Our target is a bacterial ArsR family transcriptional regulator.

Here is its sequence: MPDSTDITAQSLQLFLSFARDAPNWSGEPLVCGLGAEGRGNLTQLKRAGLLRTFDYDGDTFVQFTPAGIELAAQHGITLRDTR

And here is the starting nanobody, numbered sequentially along its chain: EVQLVESGGGVVQPGGSLRLSCAASGFTISTHLLYWYRQAAGIERELIASIAIRGLRVYVKSVKGRFTISRDNSENTMYLQMNSLRAEDTGLYYCATAEPGYGLDPSKFHWGQGTLVTVSS

The two are predicted to dock like this:
């Protein structure tokens, strides 16, 4: 595993919300509406190797890693590989 | 037939430790999402920890740092090590598993019968 970081249930819920939203953004959902706790959860997900973020035109977006795609599939969400 | 059997519950003083076991049969635990839930009196069952197929561990904040979920694939058994126990940890502890694709829907889980943990002085 790329990083053996345990995550909180809140971080898992954030991950799944991105995964469910991904089709609305061609697989790379927008990061918006996060408060301080949400930003901490996002950092946890990045450290766990489940997703990366990138900036484009003033917004931040999610790119799922292979580990993230697999986790989403285990939860019944099919993500396309956008890398 | 999928079956899950919890064991290891008991009475312990605050600050004590217990290790719960969840013996699985009818499926291979290494291919399934696995969960620990607990239920205090008068409260709905709540997720407390899970372990994903590739071993990512998830905890609610109230137990993170005190509880450790693990599994032994050769024994087809999941564990919950509970340290620094508090009175609020008292309840019935259930293990559960989801069929692939149903990890978001507890109504589709297979459940054990529960093991009672009582934390009191």
């Amino acid at each position: 595993m790329p990083d053996s970081t345990d995550i909180t249930a809140q971080s898992l819920q954030l991950f799944l919300s991105f995964a469910r939203d991904a089709p609305n953004w061609s697989g790379e959902p927008l990061v918006c509406g996060l408060g301080a706790e949400g930003r901490g959860n996002l950092t946890q997900l990045k450290r766990a190797g489940l997703l990366r973020t990138f900036d484009y035109d003033g917004d931040t977006f999610v790119q799922f890693t292979p580990a993230g795609i697999e986790l989403a599939a285990q939860h019944g969400i099919t993500l396309r590989d956008t890398r | 037939e999928v079956q899950l059997v919890e064991s290891g519950g008991g009475v312990v003083q605050p600050g004590g430790s217990l290790r719960l076991s969840c013996a699985a049969s009818g499926f291979t635990i290494s291919t399934h999402l696995l969960y620990w839930y607990r239920q205090a009196a008068g409260i709905e069952r709540e997720l407390i920890a899970s372990i994903a197929i590739r071993g990512l561990r998830v905890y609610v904040k109230s137990v993170k740092g005190r509880f450790t979920i693990s599994r032994d694939n050769s024994e087809n058994t999941m564990y919950l090590q509970m340290n620094s126990l508090r009175a609020e940890d008292t309840g019935l502890y259930y293990c559960a598993t989801a069929e692939p694709g149903y990890g978001l829907d507890p109504s589709k889980f297979h459940w054990g019968q529960g093991t009672l943990v009582t934390v009191s002085s």

Every structure and outcome you will meet is computed, and none has been confirmed by experiment.

## Variant 1

We begin with T28S+R54Y+K108N+F109L, which is predicted to weaken binding. Of these binder residues, only Arg54 in CDR2 has a steady partner, packing and forming a salt bridge with target Glu70. Tyrosine gives up that charge, a plausible cause, but four replacements arrive together and the variant cannot be placed reliably. The starting design remains our incumbent.

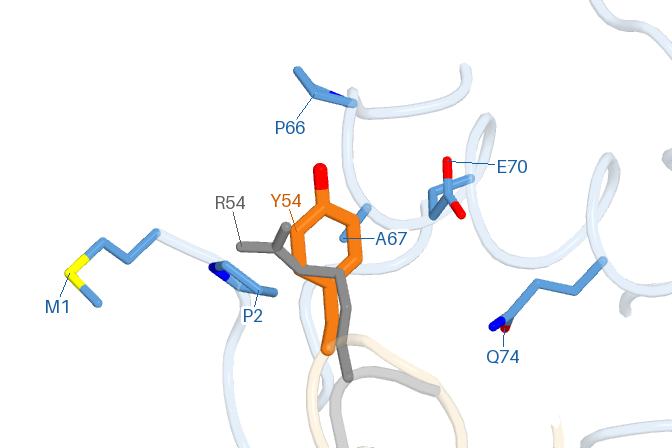
R54Y near target Glu70 and Gln74, with the old side chain gray, the new one orange and target residues blue. Each close-up shows one of several predicted models, with close polar atoms joined by dashes; only those that persist from model to model count as bonds in the text.

## Variant 2

T31N+A52S+I53V+Y102A is superior by the score and becomes the incumbent. Binder positions 31 and 102 make no lasting contact before or after, and Ser52, like alanine, only grazes target Leu71 and Gln74. Val53 still rests against Gln74, though without isoleucine's backbone hydrogen bond. These contacts do not explain the gain.

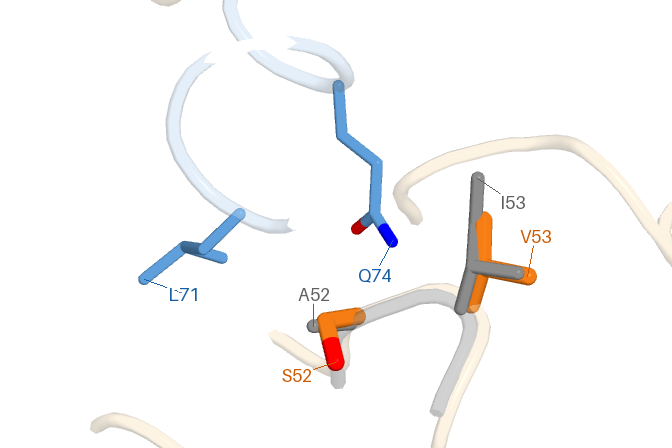
I53V+A52S beside target Leu71 and Gln74.

## Variant 3

L33V+R57K brings a large predicted loss. In the incumbent, Leu33 of CDR1 lies against target Gln74 and His75, while Arg57 of CDR2 forms a salt bridge with target Asp6 and hydrogen bonds to the backbone of Met1 and Ile7. Both replacements keep their chemical class, so reach or shape may matter, but we have no trustworthy pose to check.

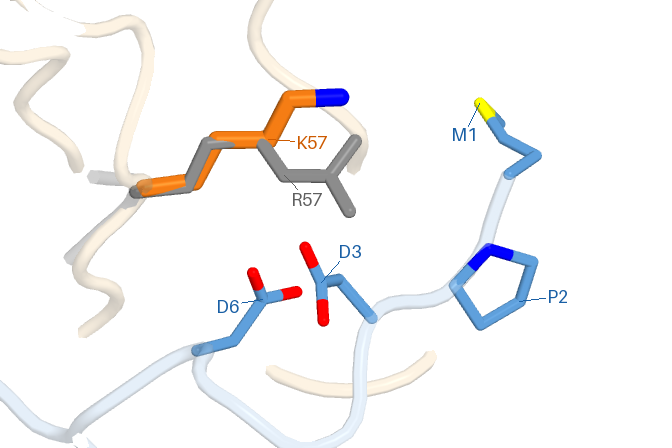
R57K overlaid on the earlier pose, near target Met1, Asp3 and Asp6.

## Variant 4

T28S+Y35H is expected to enhance affinity greatly, and we carry both CDR1 replacements forward. Position 28 has no steady partner either way, and His35 loses tyrosine's faint touch on target His75.

The new contacts appear elsewhere. Binder Leu56 now packs against target Leu50, and Gly101 and Gly103 in CDR3 form backbone-to-backbone hydrogen bonds with target Gln74. Perhaps the smaller histidine lets CDR3 settle closer, although neither replacement is tested alone.

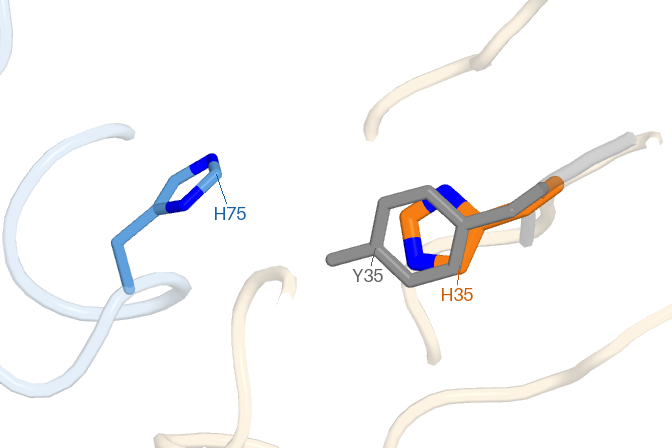
Y35H beside target His75.

## Variant 5

Now take R54A+G55N+G101A+L104R, which is far inferior by the score. It removes the charge that pairs with target Glu70 and adds a side chain to Gly101, whose backbone bonds to target Gln74 and Gly76. It also puts a charge where Leu104 leans on target His75. With no dependable pose, any of these could be responsible, as could losing the flexibility of binder Gly55.

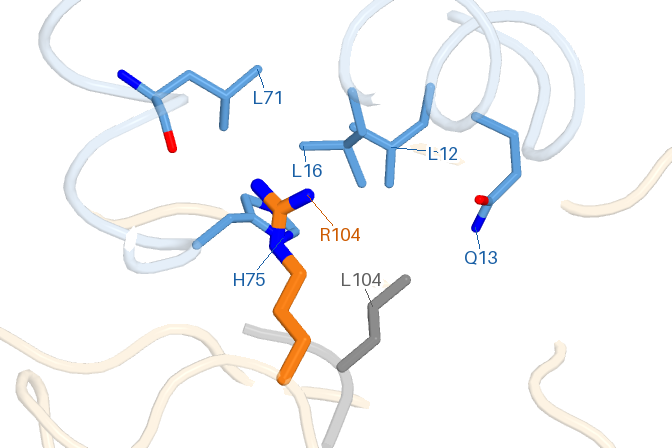
L104R set onto the earlier pose, among target Leu12, Leu16, Leu71 and His75.

## Variant 6

R57Y alone is predicted to weaken binding sharply. The incumbent's Arg57 forms salt bridges with both Asp3 and Asp6 of the target, while its backbone pairs with Ile7. Tyrosine could in principle keep the backbone bond, but it offers the acids no positive charge. That may be why no convincing complex emerges.

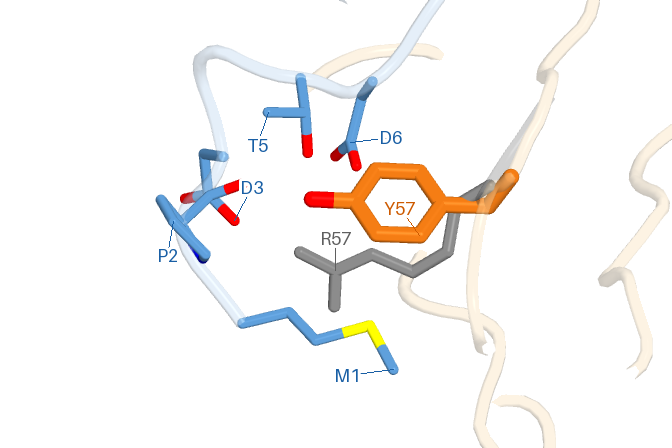
R57Y overlaid on the earlier pose, near target Asp3, Thr5 and Asp6.

## Variant 7

For L56N+Y59L+P100F+L104S, the predicted loss is large. Two binder leucines turn polar: Leu56, which sits against target Leu50 and Leu71, and Leu104, against target His75. We also lose Tyr59's ring beside target Asp6 and the rigid Pro100 in CDR3. Poorer hydrophobic packing is a reasonable guess, but the new arrangement is uncertain.

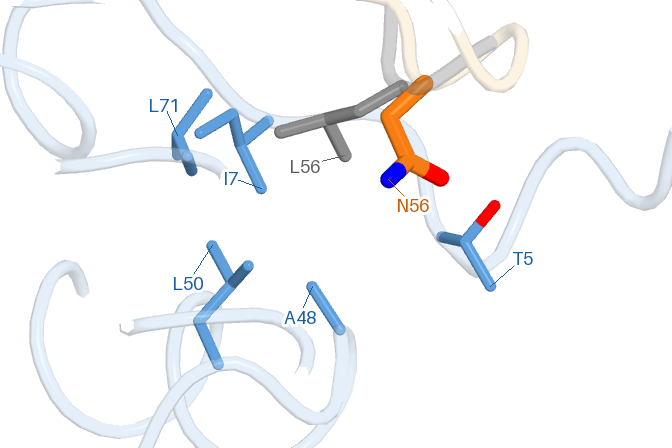
L56N placed on the earlier pose, among target Ile7, Leu50 and Leu71.

## Variant 8

E99P is predicted to strengthen binding, and it joins the incumbent. This CDR3 position only brushes target Gln74 as either residue, and elsewhere binder Leu56 loses its packing with target Leu71. So the contacts offer no clear explanation. Proline restricts the backbone and may steady the loop, though removing a negative charge could also matter.

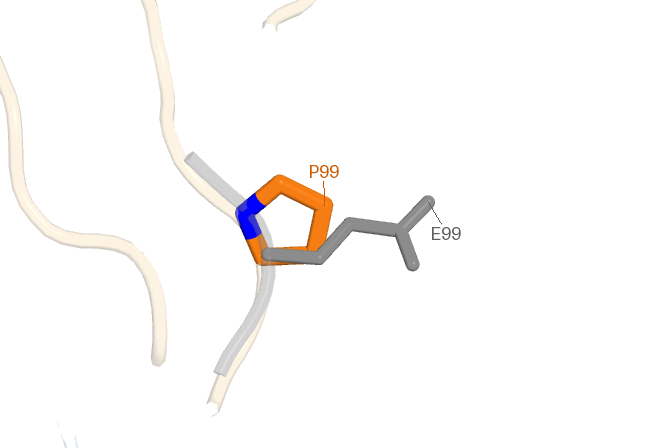
E99P, with no target residue close enough to be drawn.

## Variant 9

S28T+H35Y+S52A+V53I is expected to reduce affinity substantially. All four restore starting residues. In the incumbent, only Val53 among them engages firmly, packing against target Gln74 with its backbone hydrogen bond present again. The variant has no reliable pose. Since it undoes variant 4 and part of variant 2, it suggests that residues with little direct contact can support the binding loops.

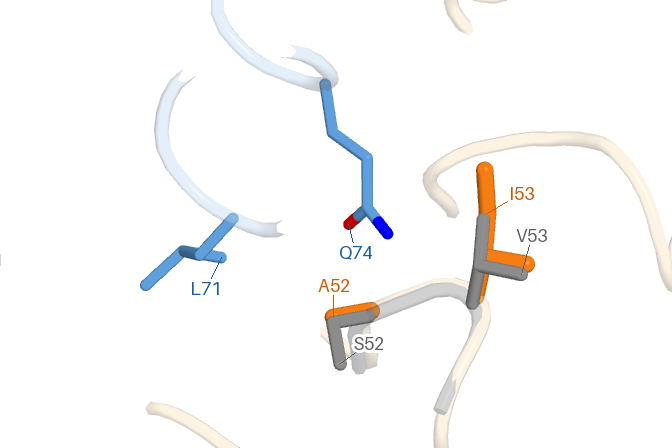
V53I+S52A beside target Leu71 and Gln74.

## Variant 10

By the score, Y59M+P100S+G101N+L104N is far inferior. Binder Tyr59 packs against target Asp6 and pairs its backbone with Ile7 and Ala9. The other three replacements alter the CDR3 stretch that meets target Gln74, His75 and Gly76. Both patches may suffer, but without a credible complex we cannot divide the blame.

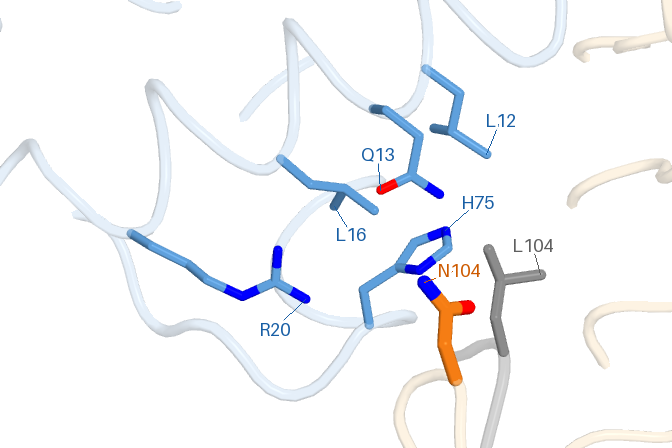
L104N set onto the earlier pose, near target Leu12, Gln13, Leu16 and His75.

## Variant 11

With R57M+L104H, binding is predicted to weaken greatly. Methionine is long like arginine but cannot form salt bridges with target Asp3 and Asp6. Histidine puts a polar ring where leucine meets target His75. Either could account for the loss, and the binder's placement is unresolved.

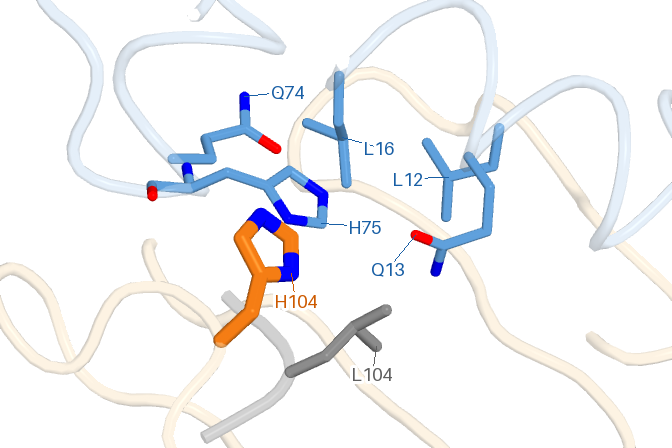
L104H overlaid on the earlier pose, near target Leu12, Gln74 and His75.

## Variant 12

L56T+R57K+Y59T+G103H gives a steep predicted loss. The threonines shrink side chains that pack against target Ile7, Leu50 and Asp6, and histidine adds bulk where the binder backbone meets target Gln74. No pose is dependable. Notice that keeping a positive charge at binder position 57 does not save this combination, although lysine is never tested alone.

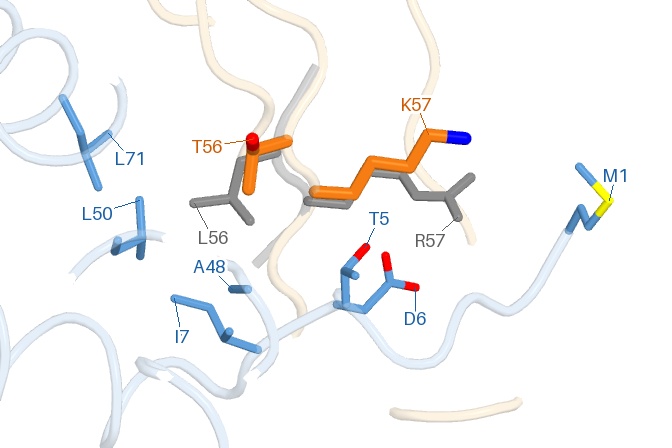
L56T+R57K placed on the earlier pose, near target Asp6, Ile7 and Leu50.

## Variant 13

R57E+V58I is expected to reduce affinity severely. Glutamate puts a negative charge where arginine pairs with target Asp3 and Asp6, so repulsion is a likely contributor. Binder Val58 nestles against target Ile7, Ala9 and Leu12, where isoleucine might be crowded, but the uncertain structure cannot tell us.

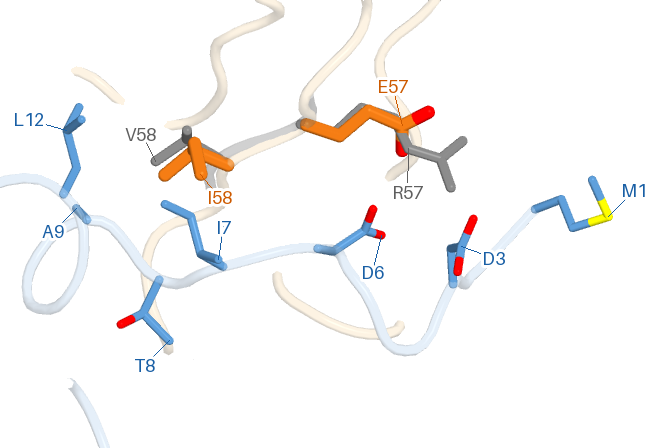
R57E+V58I overlaid on the earlier pose, near target Asp3, Asp6, Ile7, Ala9 and Leu12.

## Variant 14

L104P by itself is far inferior by the score. Proline lacks leucine's reach toward target His75 and constrains the CDR3 backbone, and the binder no longer docks convincingly. This isolates position 104 as sensitive. Arginine, serine, asparagine and histidine there also appear only in losing variants, consistent with a need for leucine's nonpolar bulk.

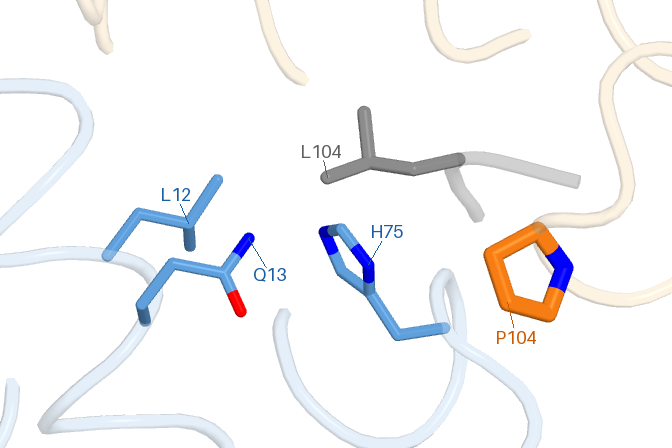
L104P set onto the earlier pose, beside target Leu12, Gln13 and His75.

## Variant 15

From R57G we get a large predicted loss. Glycine removes the side chain that bridges target Asp3 and Asp6, and may loosen the backbone that pairs with target Ile7. No reliable pose remains. Both bulky tyrosine and tiny glycine lose on their own here, which points toward arginine's charge and geometry.

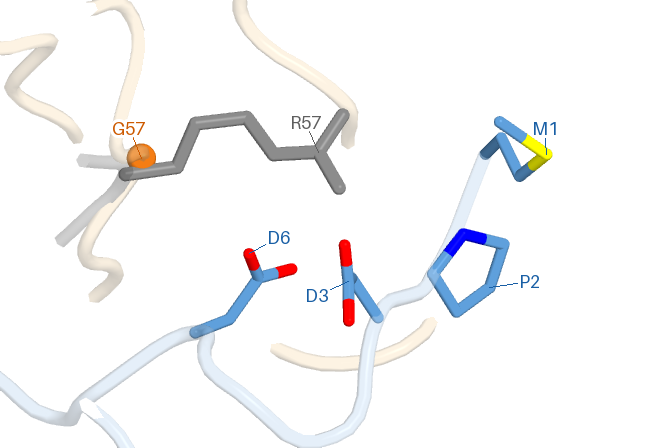
R57G placed on the earlier pose, near target Met1, Asp3 and Asp6.

## Variant 16

G103Y is predicted to weaken binding drastically. Binder Gly103 approaches closely enough to bond backbone to backbone with target Gln74. A large ring may obstruct that approach, or the loop may need a turn that glycine makes easily. The modelled complex is too uncertain to distinguish these.

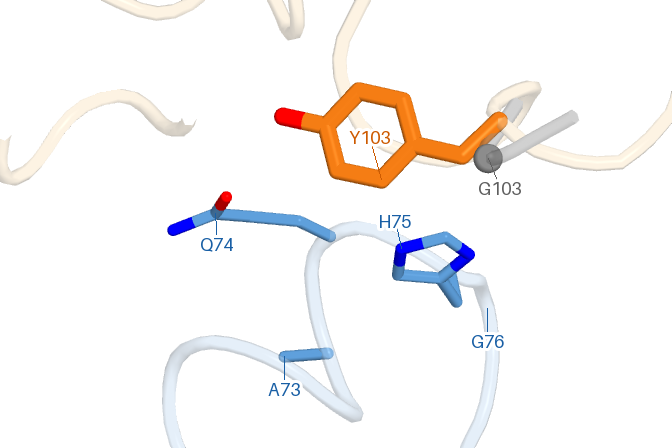
G103Y overlaid on the earlier pose, beside target Ala73, Gln74, His75 and Gly76.

## What the predictions favor

The best design is variant 8, carrying T28S+T31N+Y35H+A52S+I53V+E99P+Y102A. It is far superior to the start by the score, and its interface is predicted with confidence.

Here is its sequence: EVQLVESGGGVVQPGGSLRLSCAASGFSISNHLLHWYRQAAGIERELIASISVRGLRVYVKSVKGRFTISRDNSENTMYLQMNSLRAEDTGLYYCATAPPGAGLDPSKFHWGQGTLVTVSS

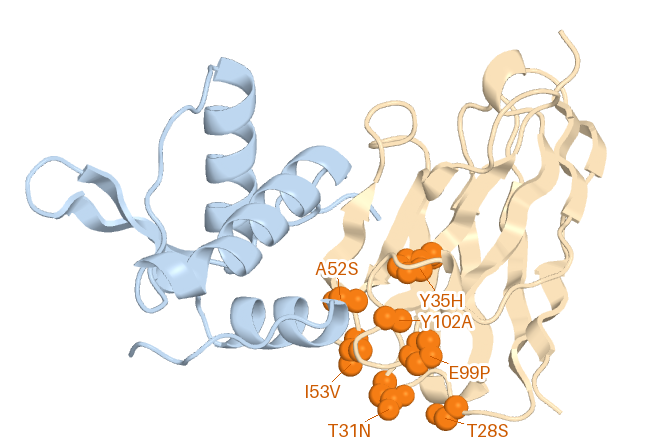
The whole final complex, with the target pale blue, the binder pale orange and side chains that differ from the start as orange spheres.

So what does this target want? The predictions favor a CDR2 whose backbone pairs with target Ile7 and Ala9 through binder positions 57 and 59. They favor arginine at 57 facing target Asp3 and Asp6, with binder Leu56, Val58 and Tyr59 packing alongside. Binder Arg54 and framework Lys61 add salt bridges to target Glu70 and Glu37, respectively, though neither is tested alone.

Around target Gln74 and His75, they favor nonpolar packing from binder Leu33, Val53 and Leu104, with glycines at 101 and 103 supplying backbone bonds. The clearest things to avoid are giving up Arg57, adding bulk at 103 and putting proline at 104. The predicted gains come mostly from replacements with little direct contact, so keep the contact residues and explore the positions that support their loops.